# Mutations in a minibinder against an ABC transporter ATP-binding protein

A phenylalanine in a surface loop was the most distinctive residue of the site studied on the target, an ABC transporter ATP-binding protein. All structures and binding outcomes described here were computed, and none was measured experimentally.

Target sequence: MLEVDKLCFGYQGAIAVNNLSLRVARCEAIALLGANGAGKSTTGKLLAGILQPQQGAIRFAGEDVTAFASSRMVDRGVTLVPEGRHVFPRLSVLENLQMGAYAARGKARYAENLARVFELFPRVAERQRQLAGSMSGGEQQMVAIARGLMSDPQLLILDEPSLGLMPKMVDHLFELIGKVLETGVSLILVEQNAYRALEVVQRAYVLEKGQVTIEGAGRELLSNETVRKSFLGL

Starting minibinder, 76 residues: MTAEEFQERVDELEREVNAAEPSDAARLQRLFDELYQRLHYDIYPIVKDPDLQAAIAKQMMALMDRVLELQEEGAQ

Modelled complex:
Amino acid sequence: MLEVDKLCFGYQGAIAVNNLSLRVARCEAIALLGANGAGKSTTGKLLAGILQPQQGAIRFAGEDVTAFASSRMVDRGVTLVPEGRHVFPRLSVLENLQMGAYAARGKARYAENLARVFELFPRVAERQRQLAGSMSGGEQQMVAIARGLMSDPQLLILDEPSLGLMPKMVDHLFELIGKVLETGVSLILVEQNAYRALEVVQRAYVLEKGQVTIEGAGRELLSNETVRKSFLGL
Amino acid sequence: MTAEEFQERVDELEREVNAAEPSDAARLQRLFDELYQRLHYDIYPIVKDPDLQAAIAKQMMALMDRVLELQEEGAQ
């Protein structure tokens, strides 16, 4: 589904992503792990077309999408849910969801996707007429993810979705991620705290200084000594 | 891009949409999509006033609806 070959990107000469390769299969969840500054969020933005790579190639569903801007990527079914929730607090929950279906792809399946989102997120459905700002931070994160699903994605990239959530809400988030995978959506999960991500994903890539340094099955990486010491706090 | 520069781009798009023919719909949709992405990734992180955020978002929603109407008119 997604094939990334030797991707490079830098900010004003400072290298953020260096010769990075990865793959995502259909209906697969992968994690991008690493410390702050390792290139995780920059990689997510490159894959979503928000940033343009300086070298390398990106293929999606067999198409070369390396030069695509984010609007074209969304129309191909690639959507990034950014760090920080980014809900519009003075709009209703429903209005926030409607904005997720702004492109032709999401518009074409609006009613179907809205029904699916309400089934996946009962709390969002209950509060659909409420201002998004009146919801808790964890509920706002659910609204942000639900809005991403309104774009009708084939590949959904979640940038640190668990950041700042209470442990109970982190558990709910990862249960939700499992349900999203069951719908046939492929996932890239960008996370700094690796433990919960590795439990839910099929494969993971650990980034350091813009490069992949470790790759493997999620459950195998949970027992990897370098990963445990460096990223699991063990 | 600054919030002021972004607002100017949105106002310009609004003027183009208001003057548009249905044959312009595809071009205007692409312009709208780019501004929508900039709102989320470039502008939202720097505009902290929730009332200003809502005003910009509502203007964008109205433009989204107008471009959809142009597309439907062109499909008839």

That residue, target Phe88, lay between His86 and Arg90, and the site extended to target Met99, Tyr102 and Lys107. The binder engaged this surface with helices 2 and 3. Every mutation below was in the binder, and each mutant was made from the best design so far.

(1) Benchmarked against the starting design, p.Met61Trp ranked lower for predicted binding. Met61, in helix 3, had rested against target Glu95 and Met99. The rigid indole may have been too bulky for a space suited to flexible methionine, but the mutant could not be placed reliably enough to check this.

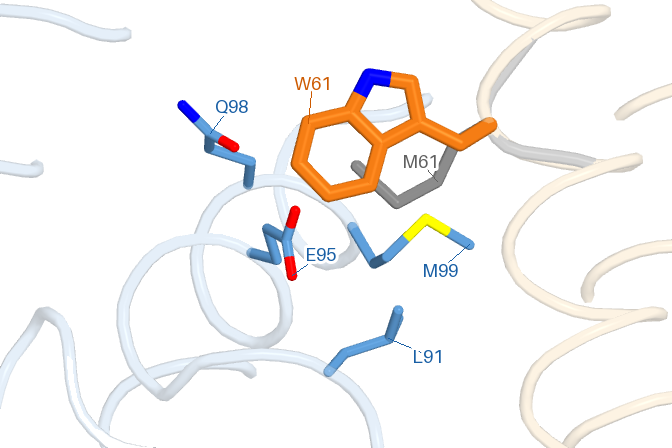
The p.Met61Trp mutation, with the old side chain in gray, the new one in orange, and target Leu91, Glu95, Gln98 and Met99 in blue. Here and below, any dashes link polar atoms that lie close in one sampled model; the discussion ignores those that don't recur across predictions.

(2) The p.Leu39Met/p.Met61Ala pair amounted to a large loss for predicted binding. Leu39, in helix 2, had contacted target Phe88, while Met61 had covered target Glu95 and Met99. No dependable binding geometry emerged. Disturbing both hydrophobic contacts was a plausible cause, although their contributions could not be separated.

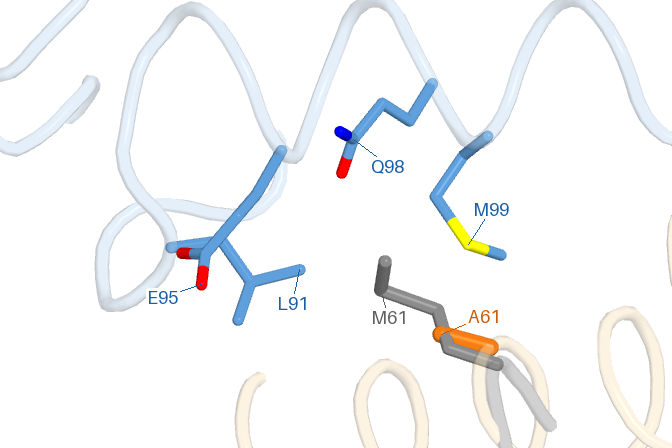
The p.Met61Ala mutation beside target Leu91, Glu95, Gln98 and Met99.

(3) The p.Pro50Glu/p.Leu68Gln mutant was predicted to bind the target better and became the best design so far. In helix 3, Pro50 had contacted target Arg90, whereas Glu50 also reached Pro89. Position 68 only grazed target Lys107 with either side chain. Binder Ala57 and Met61 gained contacts with target Leu91 and Gln98, respectively. An acid near arginine and a polar amide near lysine both seemed suitable, but neither mutation was tested alone.

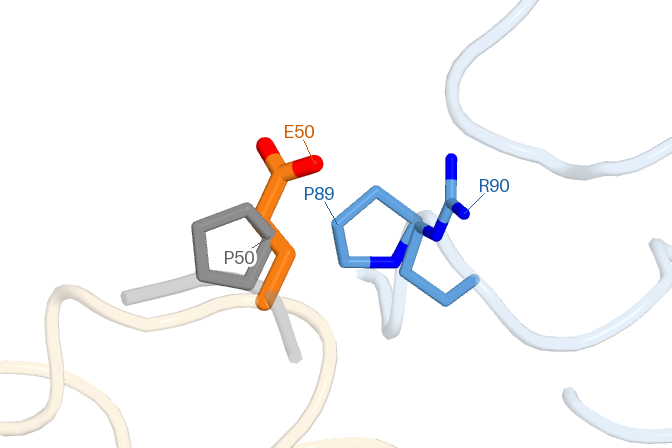
The p.Pro50Glu mutation with target Pro89 and Arg90.

(4) The p.Tyr44Phe mutation was a likely setback for modelled binding. Tyr44, in helix 2, had lain along target His86, Val87 and Phe88 and hydrogen-bonded to the Val87 backbone. Phenylalanine, which lacks the hydroxyl, lost that bond and the Phe88 contact, suggesting that the hydroxyl helped anchor the ring to the loop.

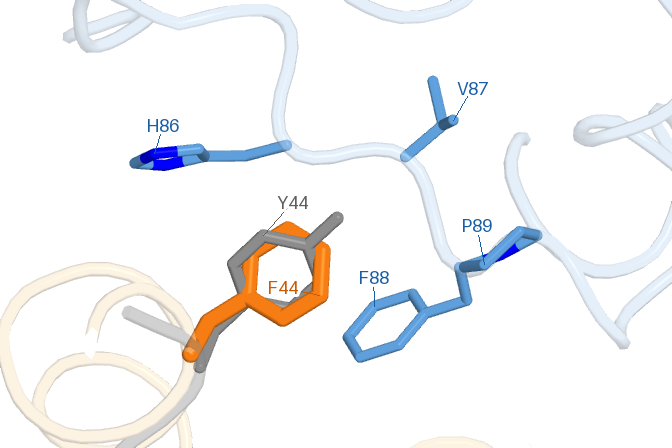
The p.Tyr44Phe mutation alongside target His86, Val87, Phe88 and Pro89.

(5) The effect of p.Asp51Pro/p.Gln68Val, relative to the best design so far, was to reduce predicted binding. In helix 3, Pro51 gave up the salt bridge from Asp51 to target Arg90, and binder Glu50 also lost contact with that arginine. Val68 made closer contact with target Lys107, and binder Lys58 paired with target Glu95. Releasing Arg90 may have outweighed these gains, though neither mutation was isolated.

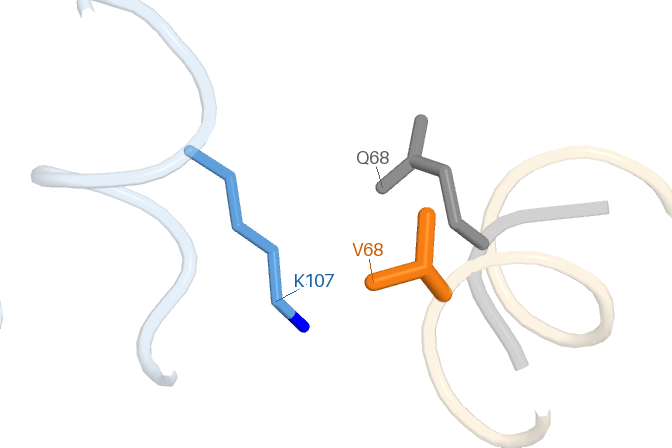
The p.Gln68Val mutation next to target Lys107.

(6) Compared with the best design so far, p.His40Leu ranked higher for predicted binding and was carried forward. His40, in helix 2, had touched target Pro82 and hydrogen-bonded through its own backbone to target His86. Leu40 only skimmed target His86 and Arg147, but binder Tyr36, Pro45 and Met64 gained contacts with target Phe88, His86 and Met99, respectively. The helices may have settled more favorably, although other contacts were lost and leucine's own did not explain the gain.

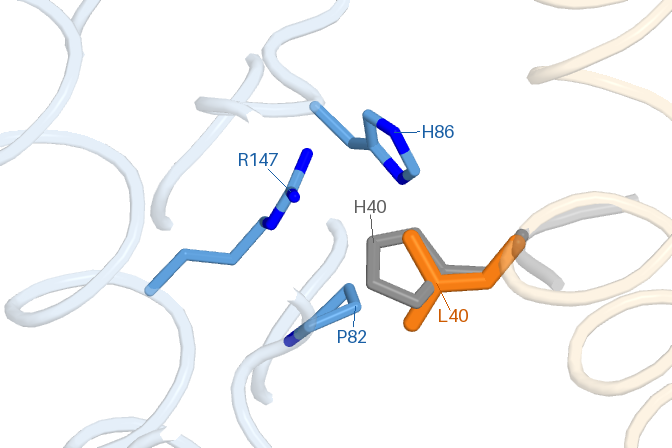
The p.His40Leu mutation among target Pro82, His86 and Arg147.

(7) On the new background, p.Tyr44Phe represented a loss for computed binding. Tyr44 had contacted target His86 and Phe88 and bonded to the Val87 backbone. Phe44 lay against all of these residues but could not form the hydrogen bond, which pointed to the missing hydroxyl as the cause.

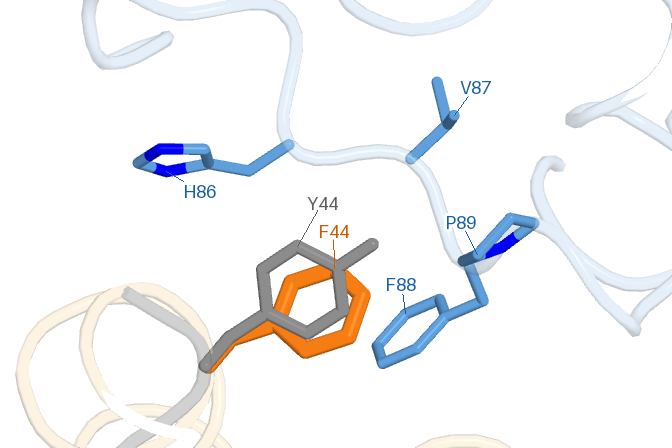
The p.Tyr44Phe mutation with target residues His86 to Pro89.

(8) The p.Leu39Val mutant was predicted to bind the target far worse. Valine still touched target Phe88, as leucine had, but binder Tyr44 lost its contact with target His86 and its bond to the Val87 backbone. The shorter, beta-branched side chain may have changed how helix 2 sat against the loop.

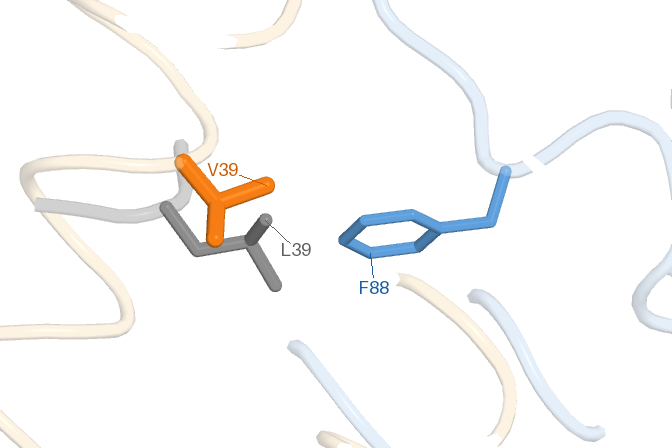
The p.Leu39Val mutation beside target Phe88.

(9) The p.Ala57Glu mutation was likely neutral for modelled binding and was not retained. Ala57, in helix 3, had contacted target Phe88 and Leu91, and glutamate kept only Phe88. The position apparently had room for a longer side chain, but the carboxylate formed no salt bridge with nearby target Arg90.

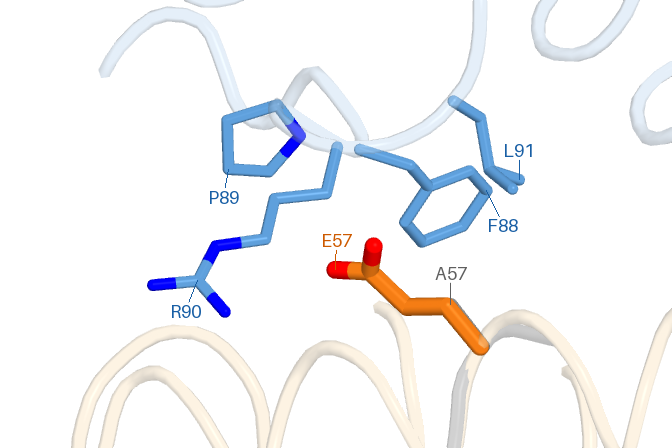
The p.Ala57Glu mutation with target Phe88, Pro89, Arg90 and Leu91.

(10) What p.Tyr41Arg did to predicted binding was reduce it sharply. Tyr41, in helix 2, had nestled against target Ile50, Leu80 and Pro82 and hydrogen-bonded to the Leu80 backbone. A charged arginine probably suited this nonpolar patch poorly, although the mutant's placement was too uncertain to show new contacts.

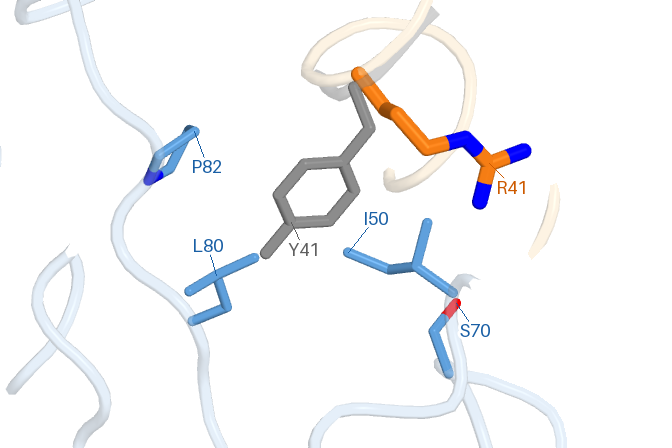
The p.Tyr41Arg mutation among target Ile50, Ser70, Leu80 and Pro82.

(11) Against the best design so far, p.Gln68Glu ranked about equally for predicted binding, and Gln68 stayed. In this background, glutamine both touched and hydrogen-bonded to target Lys107. Glutamate kept the contact without the bond and made no salt bridge, so an opposite charge near this flexible lysine seemed to offer little.

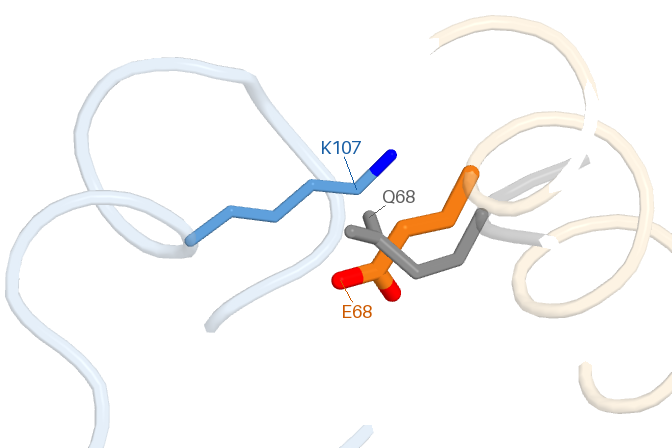
The p.Gln68Glu mutation beside target Lys107.

(12) The p.Leu39Ala mutation amounted to a large loss for computed binding. Alanine did not maintain leucine's contact with target Phe88, and binder Tyr44 again lost its hold on target His86 and the Val87 backbone. Together with the valine result, this suggested that leucine's reach supported the neighboring tyrosine's interactions as well as its own.

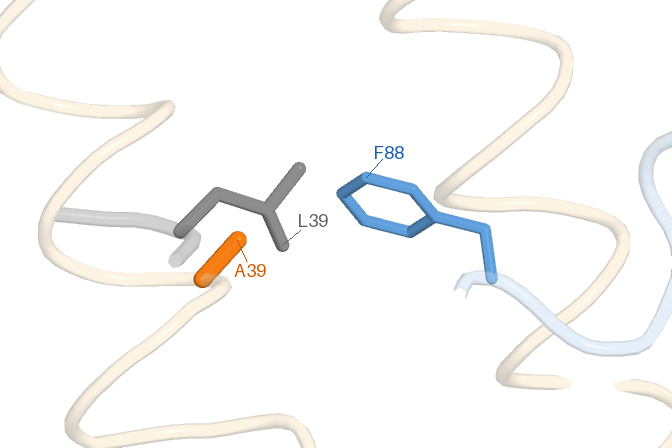
The p.Leu39Ala mutation with target Phe88.

(13) The p.Met64Gly mutant was predicted to bind better and became the best design so far. Met64, in helix 3, had leaned on target Met99 and Tyr102, whereas glycine scarcely reached Tyr102 and Lys107. Binder Tyr36 regained a hydrogen bond to the target Met99 backbone while losing contact with Phe88 and Tyr102, and binder Asp33 shifted from target Tyr102 to Ala103. Glycine usually destabilizes helices, but removing bulk here may have allowed a better fit around target Tyr102.

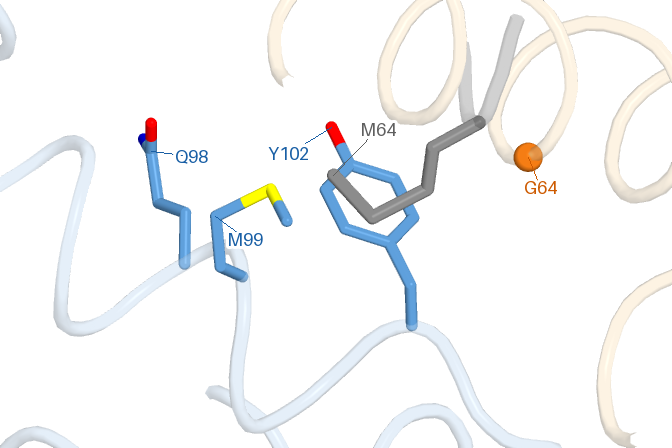
The p.Met64Gly mutation near target Gln98, Met99 and Tyr102.

(14) The p.Tyr44Phe/p.Ala57Gly pair was a likely setback for predicted binding. Phe44 kept the ring contacts with the target loop but lost the bond to its Val87 backbone. Gly57 only brushed target Phe88 and Met99, against which alanine had rested. Binder Tyr36 and Gln37 also lost hydrogen bonds to target Met99 and Ser70, respectively. The result matched the earlier Phe44 mutants, leaving glycine's share unknown.

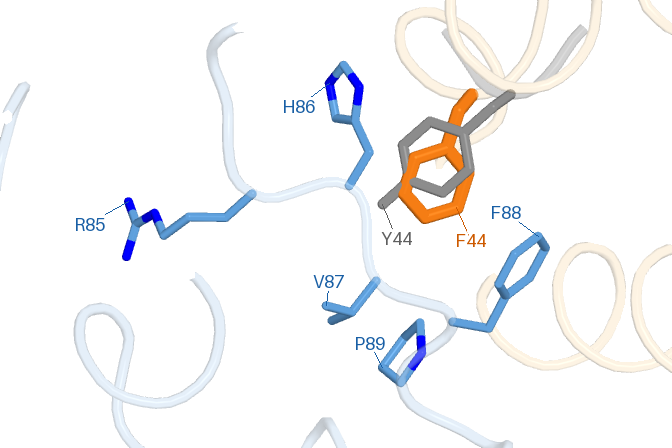
The p.Tyr44Phe mutation beside target residues Arg85 to Pro89.

(15) The effect of p.Asp33Met was to improve predicted binding, and the mutation was carried forward. Asp33, in helix 2, had contacted only target Ala103, whereas methionine spanned Tyr102 and Ala103. A flexible nonpolar chain probably matched the aromatic ring and methyl group better than a carboxylate did. The gain came despite the loss of the hydrogen bond from binder Gln68 to target Lys107.

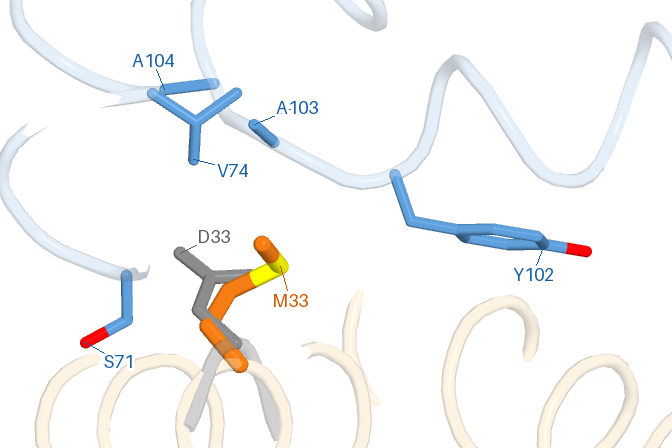
The p.Asp33Met mutation among target Ser71, Val74, Tyr102, Ala103 and Ala104.

(16) Benchmarked against the best design so far, p.Met61Leu/p.Asp65Trp ranked far lower for predicted binding. In helix 3, Met61 and Asp65 had each touched and hydrogen-bonded to target Tyr102, the methionine through its backbone. Leu61 kept only the contacts with target Glu95 and Met99, and Trp65 found no lasting partner. Disengagement from Tyr102 probably caused the decline, which could not be assigned to either mutation alone.

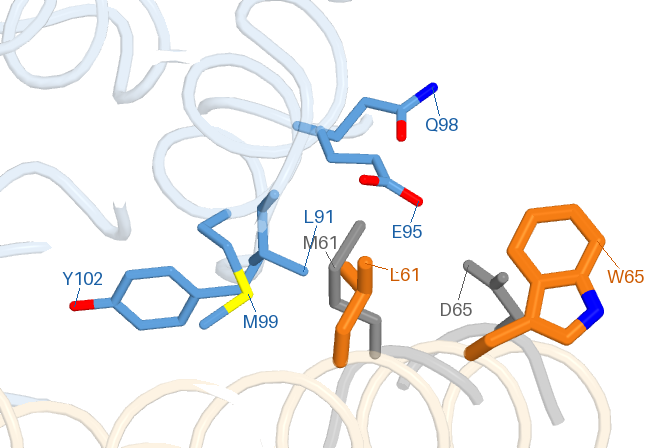
The p.Met61Leu/p.Asp65Trp mutations with target Leu91, Glu95, Gln98, Met99 and Tyr102.

(17) The p.Gln53Met mutation made little difference to computed binding and was not kept. Gln53, in helix 3, had been at the fringe of target Phe88 and Pro89. Methionine settled against Phe88, but binder Leu40, which by then contacted that ring, lost it. One nonpolar contact may simply have replaced another.

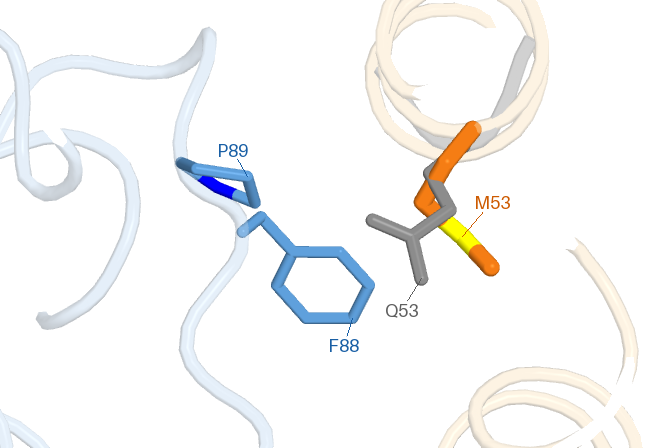
The p.Gln53Met mutation next to target Phe88 and Pro89.

(18) The p.Tyr44Phe/p.Gln53Met mutant was predicted to bind the target worse and was not retained. Met53 again reached target Phe88, and Phe44 preserved the ring contacts but not the hydrogen bond to target Val87. Because p.Gln53Met alone had been about neutral on this background, the loss most likely came from removing the Tyr44 hydroxyl.

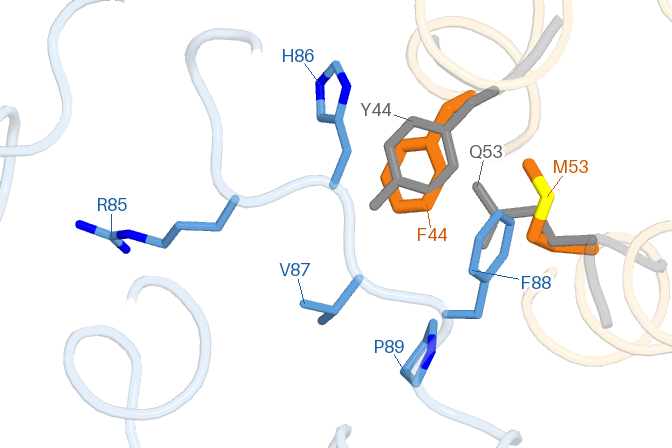
The p.Tyr44Phe/p.Gln53Met mutations alongside target residues Arg85 to Pro89.

The best design overall was mutant 15, which carried p.Asp33Met/p.His40Leu/p.Pro50Glu/p.Met64Gly/p.Leu68Gln. Its predicted binding was far better than that of the starting design, and its interface was modelled with confidence.

Final sequence: MTAEEFQERVDELEREVNAAEPSDAARLQRLFMELYQRLLYDIYPIVKDEDLQAAIAKQMMALGDRVQELQEEGAQ

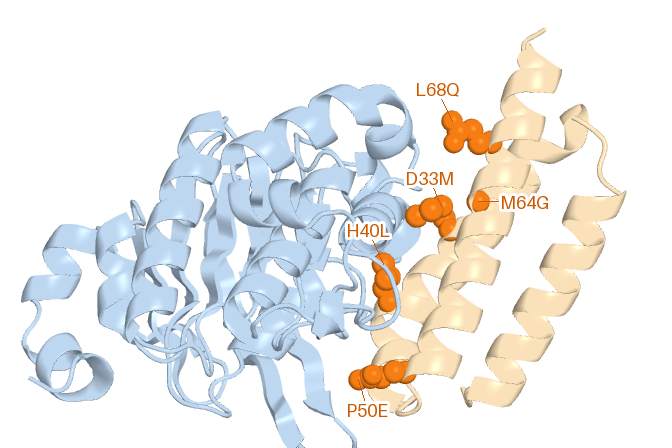
The final complex, with the target in pale blue, the binder in pale orange and the side chains that differ from the start as orange spheres.

Against this target, the predictions favored three anchors in binder helix 2: Leu39 against target Phe88, Tyr41 on the nonpolar patch of target Ile50, Leu80 and Pro82, and Tyr44 with its hydroxyl available to the target Val87 backbone. They also favored nonpolar side chains nearby, with Met33 over target Tyr102 and Ala103 and Leu40 beside target Phe88.

In helix 3, the preferred design placed acidic Glu50 and Asp51 at target Arg90, and Met61 and Asp65 at target Tyr102, although the evidence for the acids came only from paired mutations. Glycine was favored over methionine at position 64, while Met53, Glu57 and Glu68 were each tolerated without benefit. The predictions argued against shortening Leu39, putting arginine at position 41, removing the Tyr44 hydroxyl or introducing tryptophan at position 61.